# Designing a minibinder against a Ureaplasma YlxM protein

An isoleucine on the N-terminal loop of the target, a YlxM family DNA-binding protein from Ureaplasma, sits among side chains from all three helices of a 93-residue minibinder. The site continues across the neighboring target helices to the C-terminal tail.

Target sequence, possibly a single domain: MNKINERVYLISLFGFYKNLLTTKQQAYFQKHYYADWSLTEIADEFDVSKNAVYDSLQKIYKLLYKYEMQLHLYEKHIARMDLYERLNDEQLKNDFLRIEAL

Starting binder: SFIASLDAKKELTPEEKERAYKEAEEKGEAELEEILAAFDVDDETAEELRKELKLSLKHIKAALARPIKGARLKGQYRALMDDLEEVKEELAQ

Here is the predicted structure of the unmutated complex.
């Protein structure tokens, strides 16, 4: 896994697999990575220890990697976007993006 | 910065997506080149890091192919800059 890419890759995986996480897991990830909340701020909001938030985030990372290893949704998305960049037909491009937005 | 100005709760327009990607690319590349110059990084390591940056930018571009709110794009940009800072800290050791 790439050194410059670790956090960005996790966010990309979350974009594909978030609905396989519980609502609480989604909230922890979004607060930390989208809203830039510290573990302490998340712990205070959810009335849990900082260690509990850390452990929950570690479990979320392992789940995201596991889902991608089994389903390859993100790898396939990347491959489809490489093909998309080669299209010349604007209607076909628009149809392609509509399908990707599902 | 344009990315900083994005409304966290609002879905990005196509024009905003293009501008945000260009800023992430320009700022990410500029930061990496500054790091490479500051620590006199050898050519092989520098090229590996440039490839890693291109992959990170590809992940951001891929996210922009779907509906996306400002909060997520801001999060991805911050993650990119945090990854670069970690590389800088490793090189400083």

All structures and effects on binding here are computed, not measured. Each candidate makes one mutation in the working design, the best so far, and is compared with it.

## D83L

Binder D83, in helix 3, touches that isoleucine, target I4, forms a salt bridge with R7 and hydrogen-bonds to the E6 and R7 backbone. What happens with leucine?

Result: The candidate ranks far lower and is dropped. L83 touches I4 and N5, while binder L32 and L49 lose I4. A bulky side chain unable to hydrogen-bond probably suits this polar spot poorly.

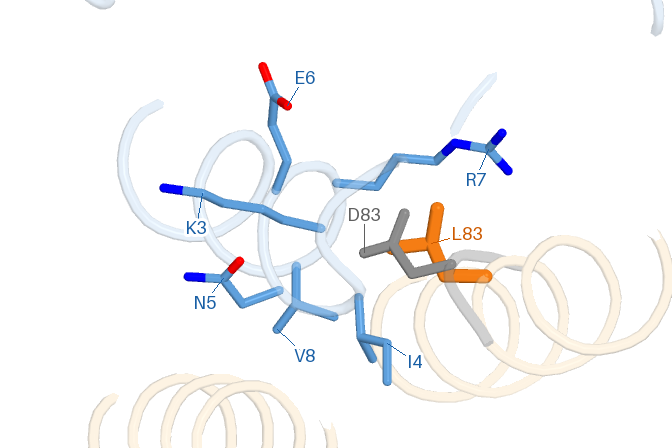
D83L near target K3 through V8, with the old side chain gray, the new one orange and target residues blue. These views use one predicted model apiece and draw its polar contacts as dashes; the description keeps to bonds found in a majority of the models.

## E52Q

In helix 2, binder E52 rests against target N2 and I4 and hydrogen-bonds to the K3 backbone. Does its charge matter?

Result: The ranking hardly moves, so E52 stays. Glutamine keeps these contacts and adds a hydrogen bond to the I4 backbone, suggesting that the charge is dispensable.

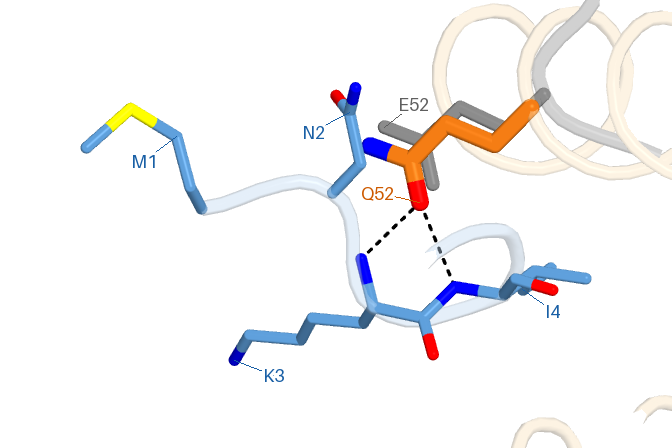
E52Q beside target M1, N2, K3 and I4.

## E25K

Binder E25, in helix 1, has no steady contact with the target. What does reversing its charge do?

Result: Predicted affinity is about the same, and E25 remains. Lysine finds no lasting partner either, which probably explains the indifference.

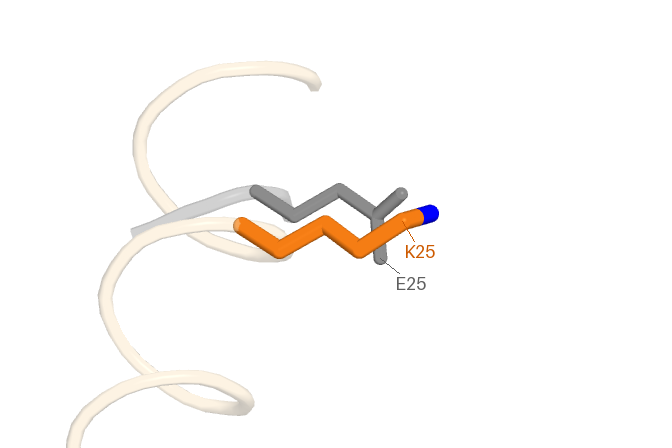
E25K, with no target residue close enough to draw.

## D82E

Binder D82 lies against target R7 from helix 3. How does a longer acid fare?

Result: The candidate ranks about level and is set aside. E82 forms a salt bridge with R7 but also approaches the negative target D36, so attraction and repulsion may cancel.

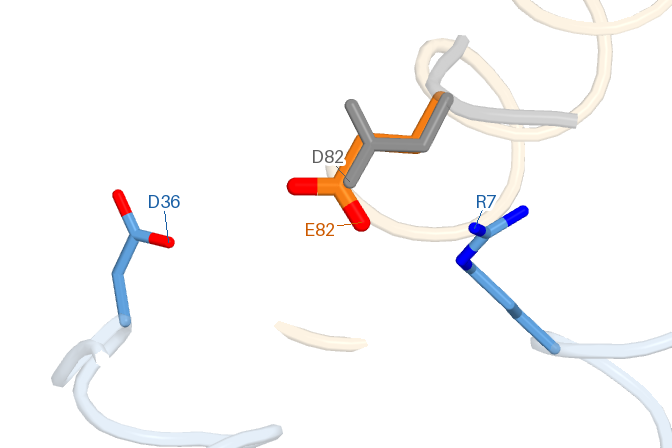
D82E with target R7 and D36.

## E86W

Binder E86, further along helix 3, forms a salt bridge with target R7 while sitting near the like-charged E6. What does tryptophan do here?

Result: The modelled interaction gets weaker, so E86 is kept. W86 touches only K3, and binder E52 and H59 lose hydrogen bonds to K3 and N5. The salt bridge seems worth more than relief from E6.

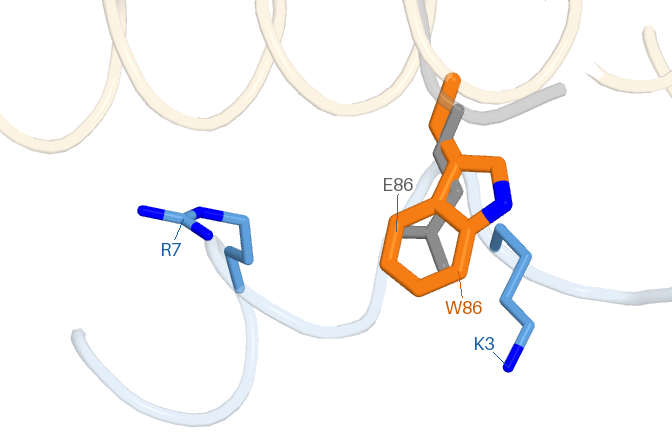
E86W with target K3 and R7.

## P67Y

Binder P67, in the loop between helices 2 and 3, touches target A101. What follows from substituting tyrosine?

Result: The candidate ranks far lower and is discarded. The model cannot place it reliably on the target. Proline may shape the loop, or a large ring may not fit.

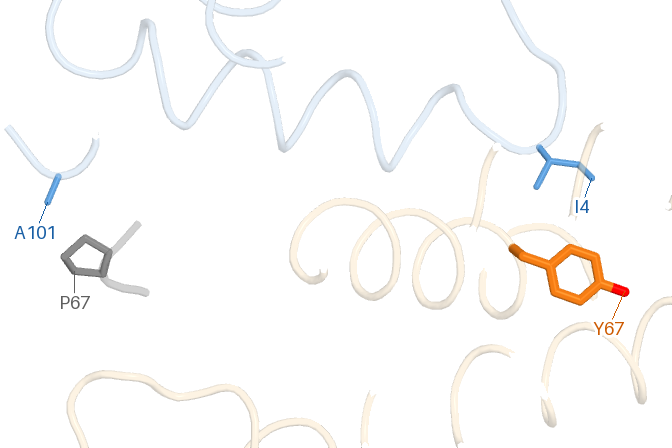
P67Y overlaid on the earlier design's pose, with target I4 and A101.

## R66Q

In the same loop, binder R66 lies against target F16, H77 and E100 and hydrogen-bonds to the E100 and L102 backbone. How does glutamine compare?

Result: Predicted affinity is lower, and R66 stays. Q66 retains only H77, probably being too short to span this patch.

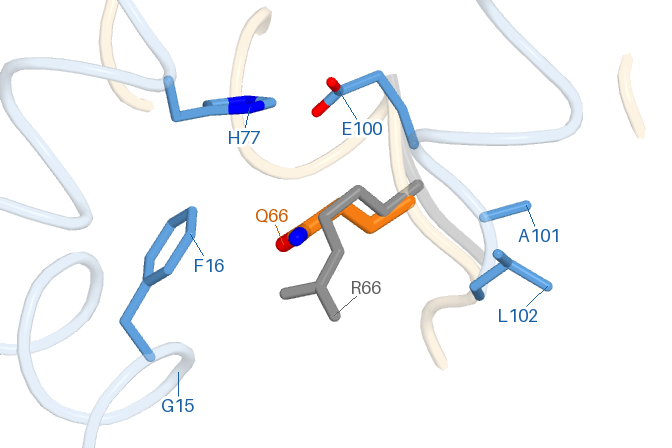
R66Q near target F16, H77, E100 and L102.

## Q76P

Binder Q76, within helix 3, contacts target I11. What is the effect of proline?

Result: The ranking drops sharply, and the mutation is rejected. No dependable arrangement of the complex emerges. Proline lacks a backbone NH and probably distorts the helix.

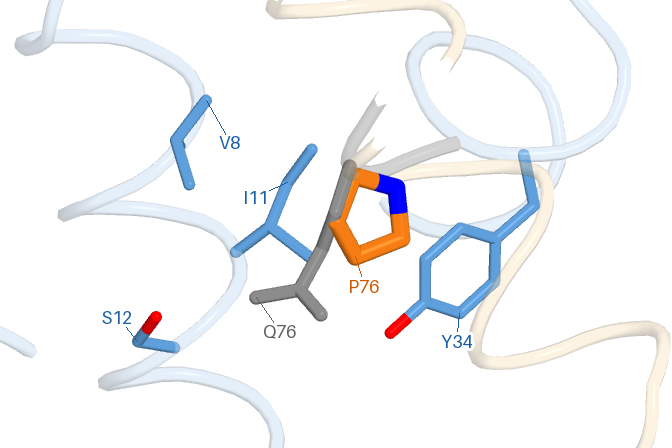
Q76P with target V8, I11, S12 and Y34.

## R66Y

Binder R66 reaches across target F16, H77 and E100 to the tail's backbone. How does an aromatic ring do instead?

Result: The candidate ranks about equally, leaving arginine in place. Y66 touches the same residues and hydrogen-bonds to H77, which may offset the lost backbone bonds in this setting.

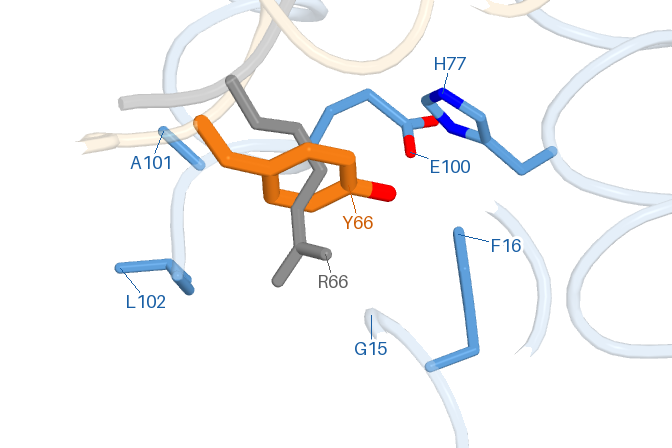
R66Y near target F16, H77, E100 and L102.

## D83S

Binder D83 touches target I4, pairs with R7 and bonds to the nearby backbone. What happens with serine?

Result: The modelled interface improves, and D83S enters the working design. S83 touches I4 and hydrogen-bonds to R7, while binder Q76 gains a hydrogen bond to target S12. Considered alongside leucine, serine suggests that being small and polar matters more here than being charged.

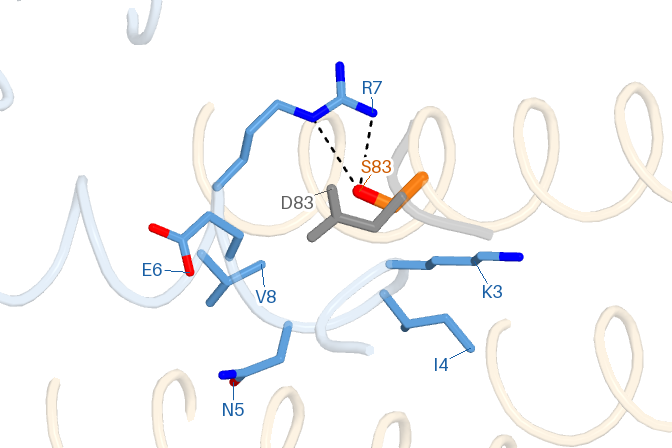
D83S near target K3 through V8.

## L84K

Next door, binder L84 sits against target I4. What does lysine change?

Result: Predicted affinity is much lower, so leucine stays. K84 makes no lasting target contact, binder L49 loses I4, and binder E52 loses its bonds to the target backbone. A charge probably disrupts the hydrophobic pocket around I4.

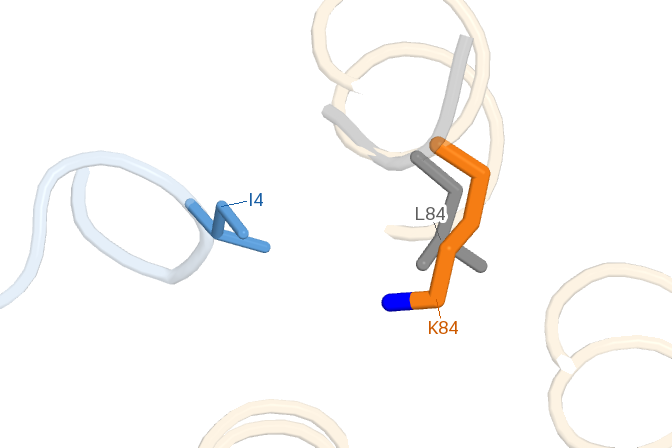
L84K with target I4.

## R72H

Binder R72, early in helix 3, leans on target Y34. How does histidine fare?

Result: This candidate ranks higher and becomes the working design, now carrying D83S and R72H. H72 touches both I11 and Y34 and hydrogen-bonds to Y34. A compact polar ring probably fits between them better than a long, flexible arginine.

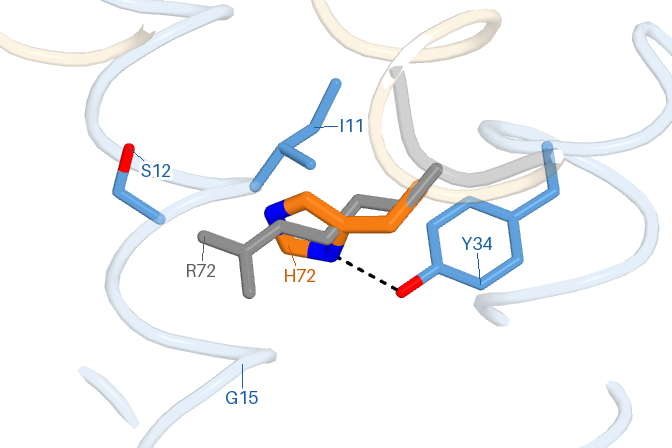
R72H with target I11, S12, G15 and Y34.

## Q76K

Binder Q76 now contacts target V8 and I11 and hydrogen-bonds to S12. What does a positive charge do?

Result: The modelled interface deteriorates, and Q76 is retained. K76 keeps the same contacts, so they do not explain the decline. Its neighbors may contribute, as binder A71 loses target Y34 and H72 loses I11.

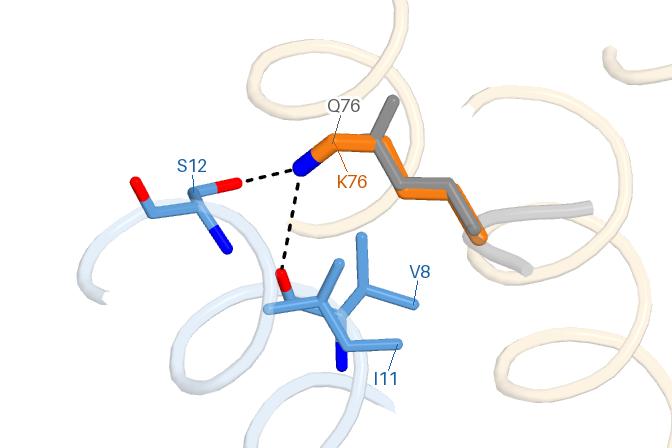
Q76K with target V8, I11 and S12.

## A62Q

Binder A62, in helix 2, hydrogen-bonds through its backbone to target H77. What does a longer polar side chain bring?

Result: The ranking is essentially unchanged, so alanine remains. Q62 touches Y74 and I78 and hydrogen-bonds to H77, but binder K58 loses its salt bridge with target D82, perhaps cancelling the gain.

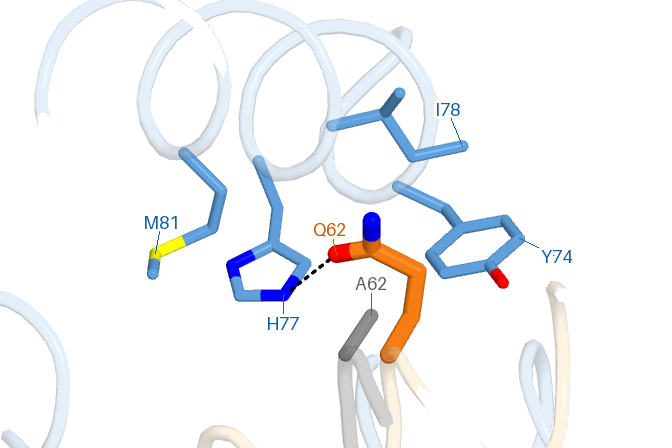
A62Q with target Y74, H77, I78 and M81.

## A62L

Binder A62 offers target H77 only that backbone bond. What about a larger hydrophobic side chain?

Result: Predicted affinity holds steady, and A62 stays. L62 keeps the bond and nestles against H77, I78 and M81. The contacts do not explain why this brings no gain.

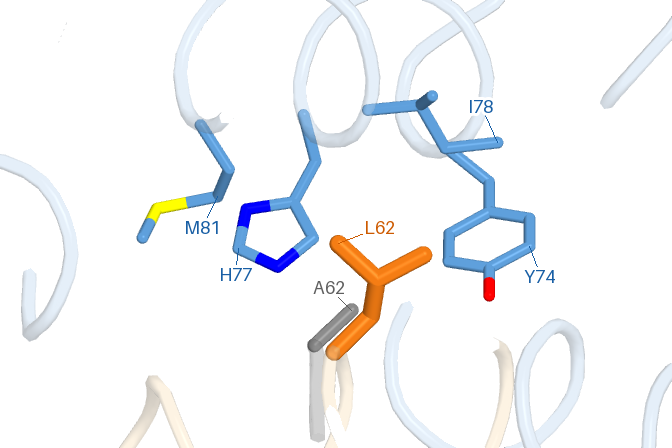
A62L with target Y74, H77, I78 and M81.

## P67W

Binder P67 still meets target A101. How does tryptophan behave in this loop?

Result: The candidate falls far down the ranking and is dropped. As with tyrosine, its placement on the target is uncertain. Lost loop rigidity and excess bulk both remain possible causes.

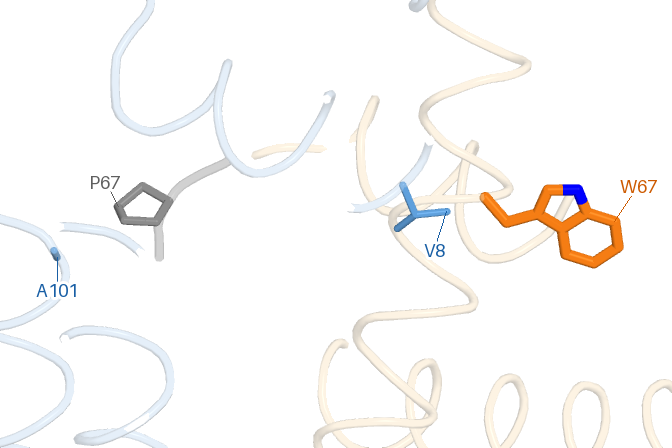
P67W overlaid on the earlier design's pose, with target V8 and A101.

## Q76N

Binder Q76 spans target V8, I11 and S12. What happens when its amide sits one carbon closer to the backbone?

Result: The modelled interaction gets much weaker, so glutamine stays. N76 retains only I11, which binder H72 loses. Asparagine is probably too short to reach V8 and S12.

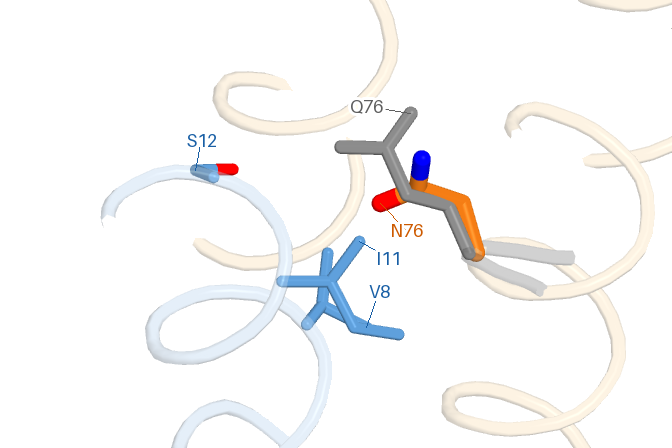
Q76N with target V8, I11 and S12.

## R66Y with S83 and H72 present

Binder R66 now touches target F16 and H77 and hydrogen-bonds to the E100 backbone. How does tyrosine compare in this setting?

Result: It ranks lower, and arginine is kept. Y66 touches only F16, without its earlier H77 and E100 contacts. The rigid ring may depend more on exact positioning than arginine does.

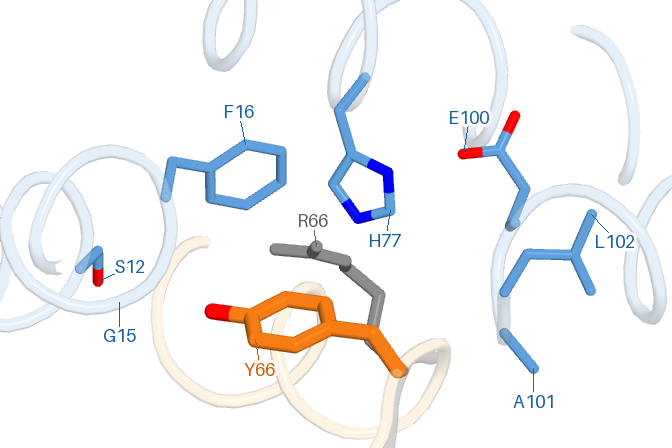
R66Y near target F16, H77, E100 and L102.

## K61R

Binder K61, in helix 2, only grazes target E85. What does arginine do?

Result: The ranking shows no real change, so K61 remains. R61 forms a salt bridge with E85, but water probably competes with such a peripheral pair.

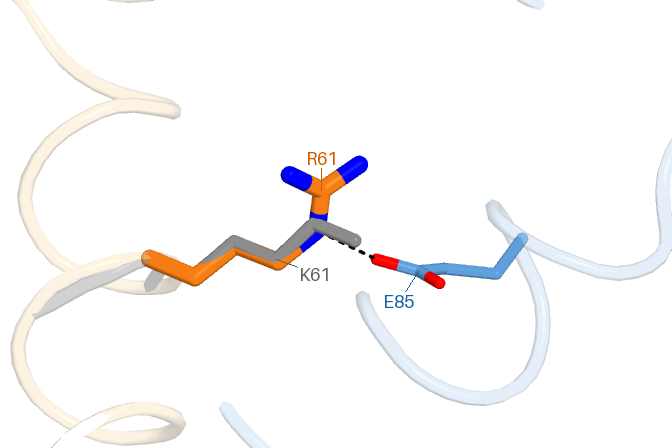
K61R with target E85.

## The final design

The best design carries D83S and R72H. It ranks far higher than the start, and its interface is predicted with confidence.

Final binder: SFIASLDAKKELTPEEKERAYKEAEEKGEAELEEILAAFDVDDETAEELRKELKLSLKHIKAALARPIKGAHLKGQYRALMDSLEEVKEELAQ

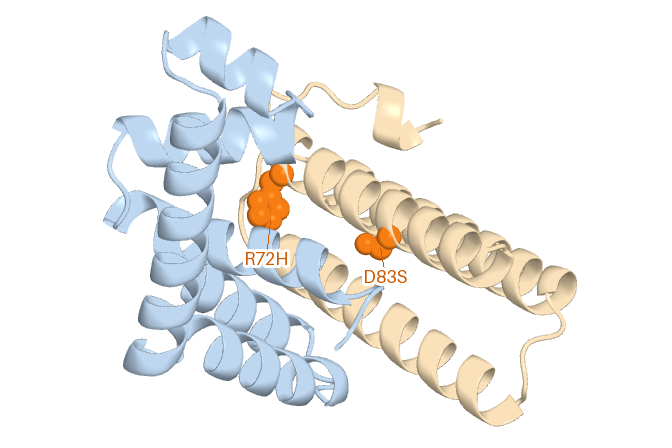
The final complex, with the target pale blue, the binder pale orange and the side chains changed from the start as orange spheres.

## What the predictions favor

The predictions favor enclosing target I4 with hydrophobic side chains, here binder L49, L53, L84 and V87, and avoiding lysine at 84. Position 83 does best small and polar: in the final model, serine touches I4 and hydrogen-bonds to the target K3 backbone. An acid at 86 pairs with target R7.

Along target V8, I11, S12 and Y34, the preferred binder residues are histidine at 72 and glutamine at 76, where both length and a neutral amide seem to matter. In the binder loop, arginine at 66 reaches target F16, H77 and E100, while proline at 67 meets A101. Binder H59 and R78 also make polar contacts, with target N5 and Y74 and with D36 respectively, but are untested.

The changes to avoid are large aromatics at 67 or 86, leucine at 83, glutamine or tyrosine at 66, and proline, asparagine or lysine at 76. Extra contacts at 52, 61, 62 and 82 bring no predicted gain.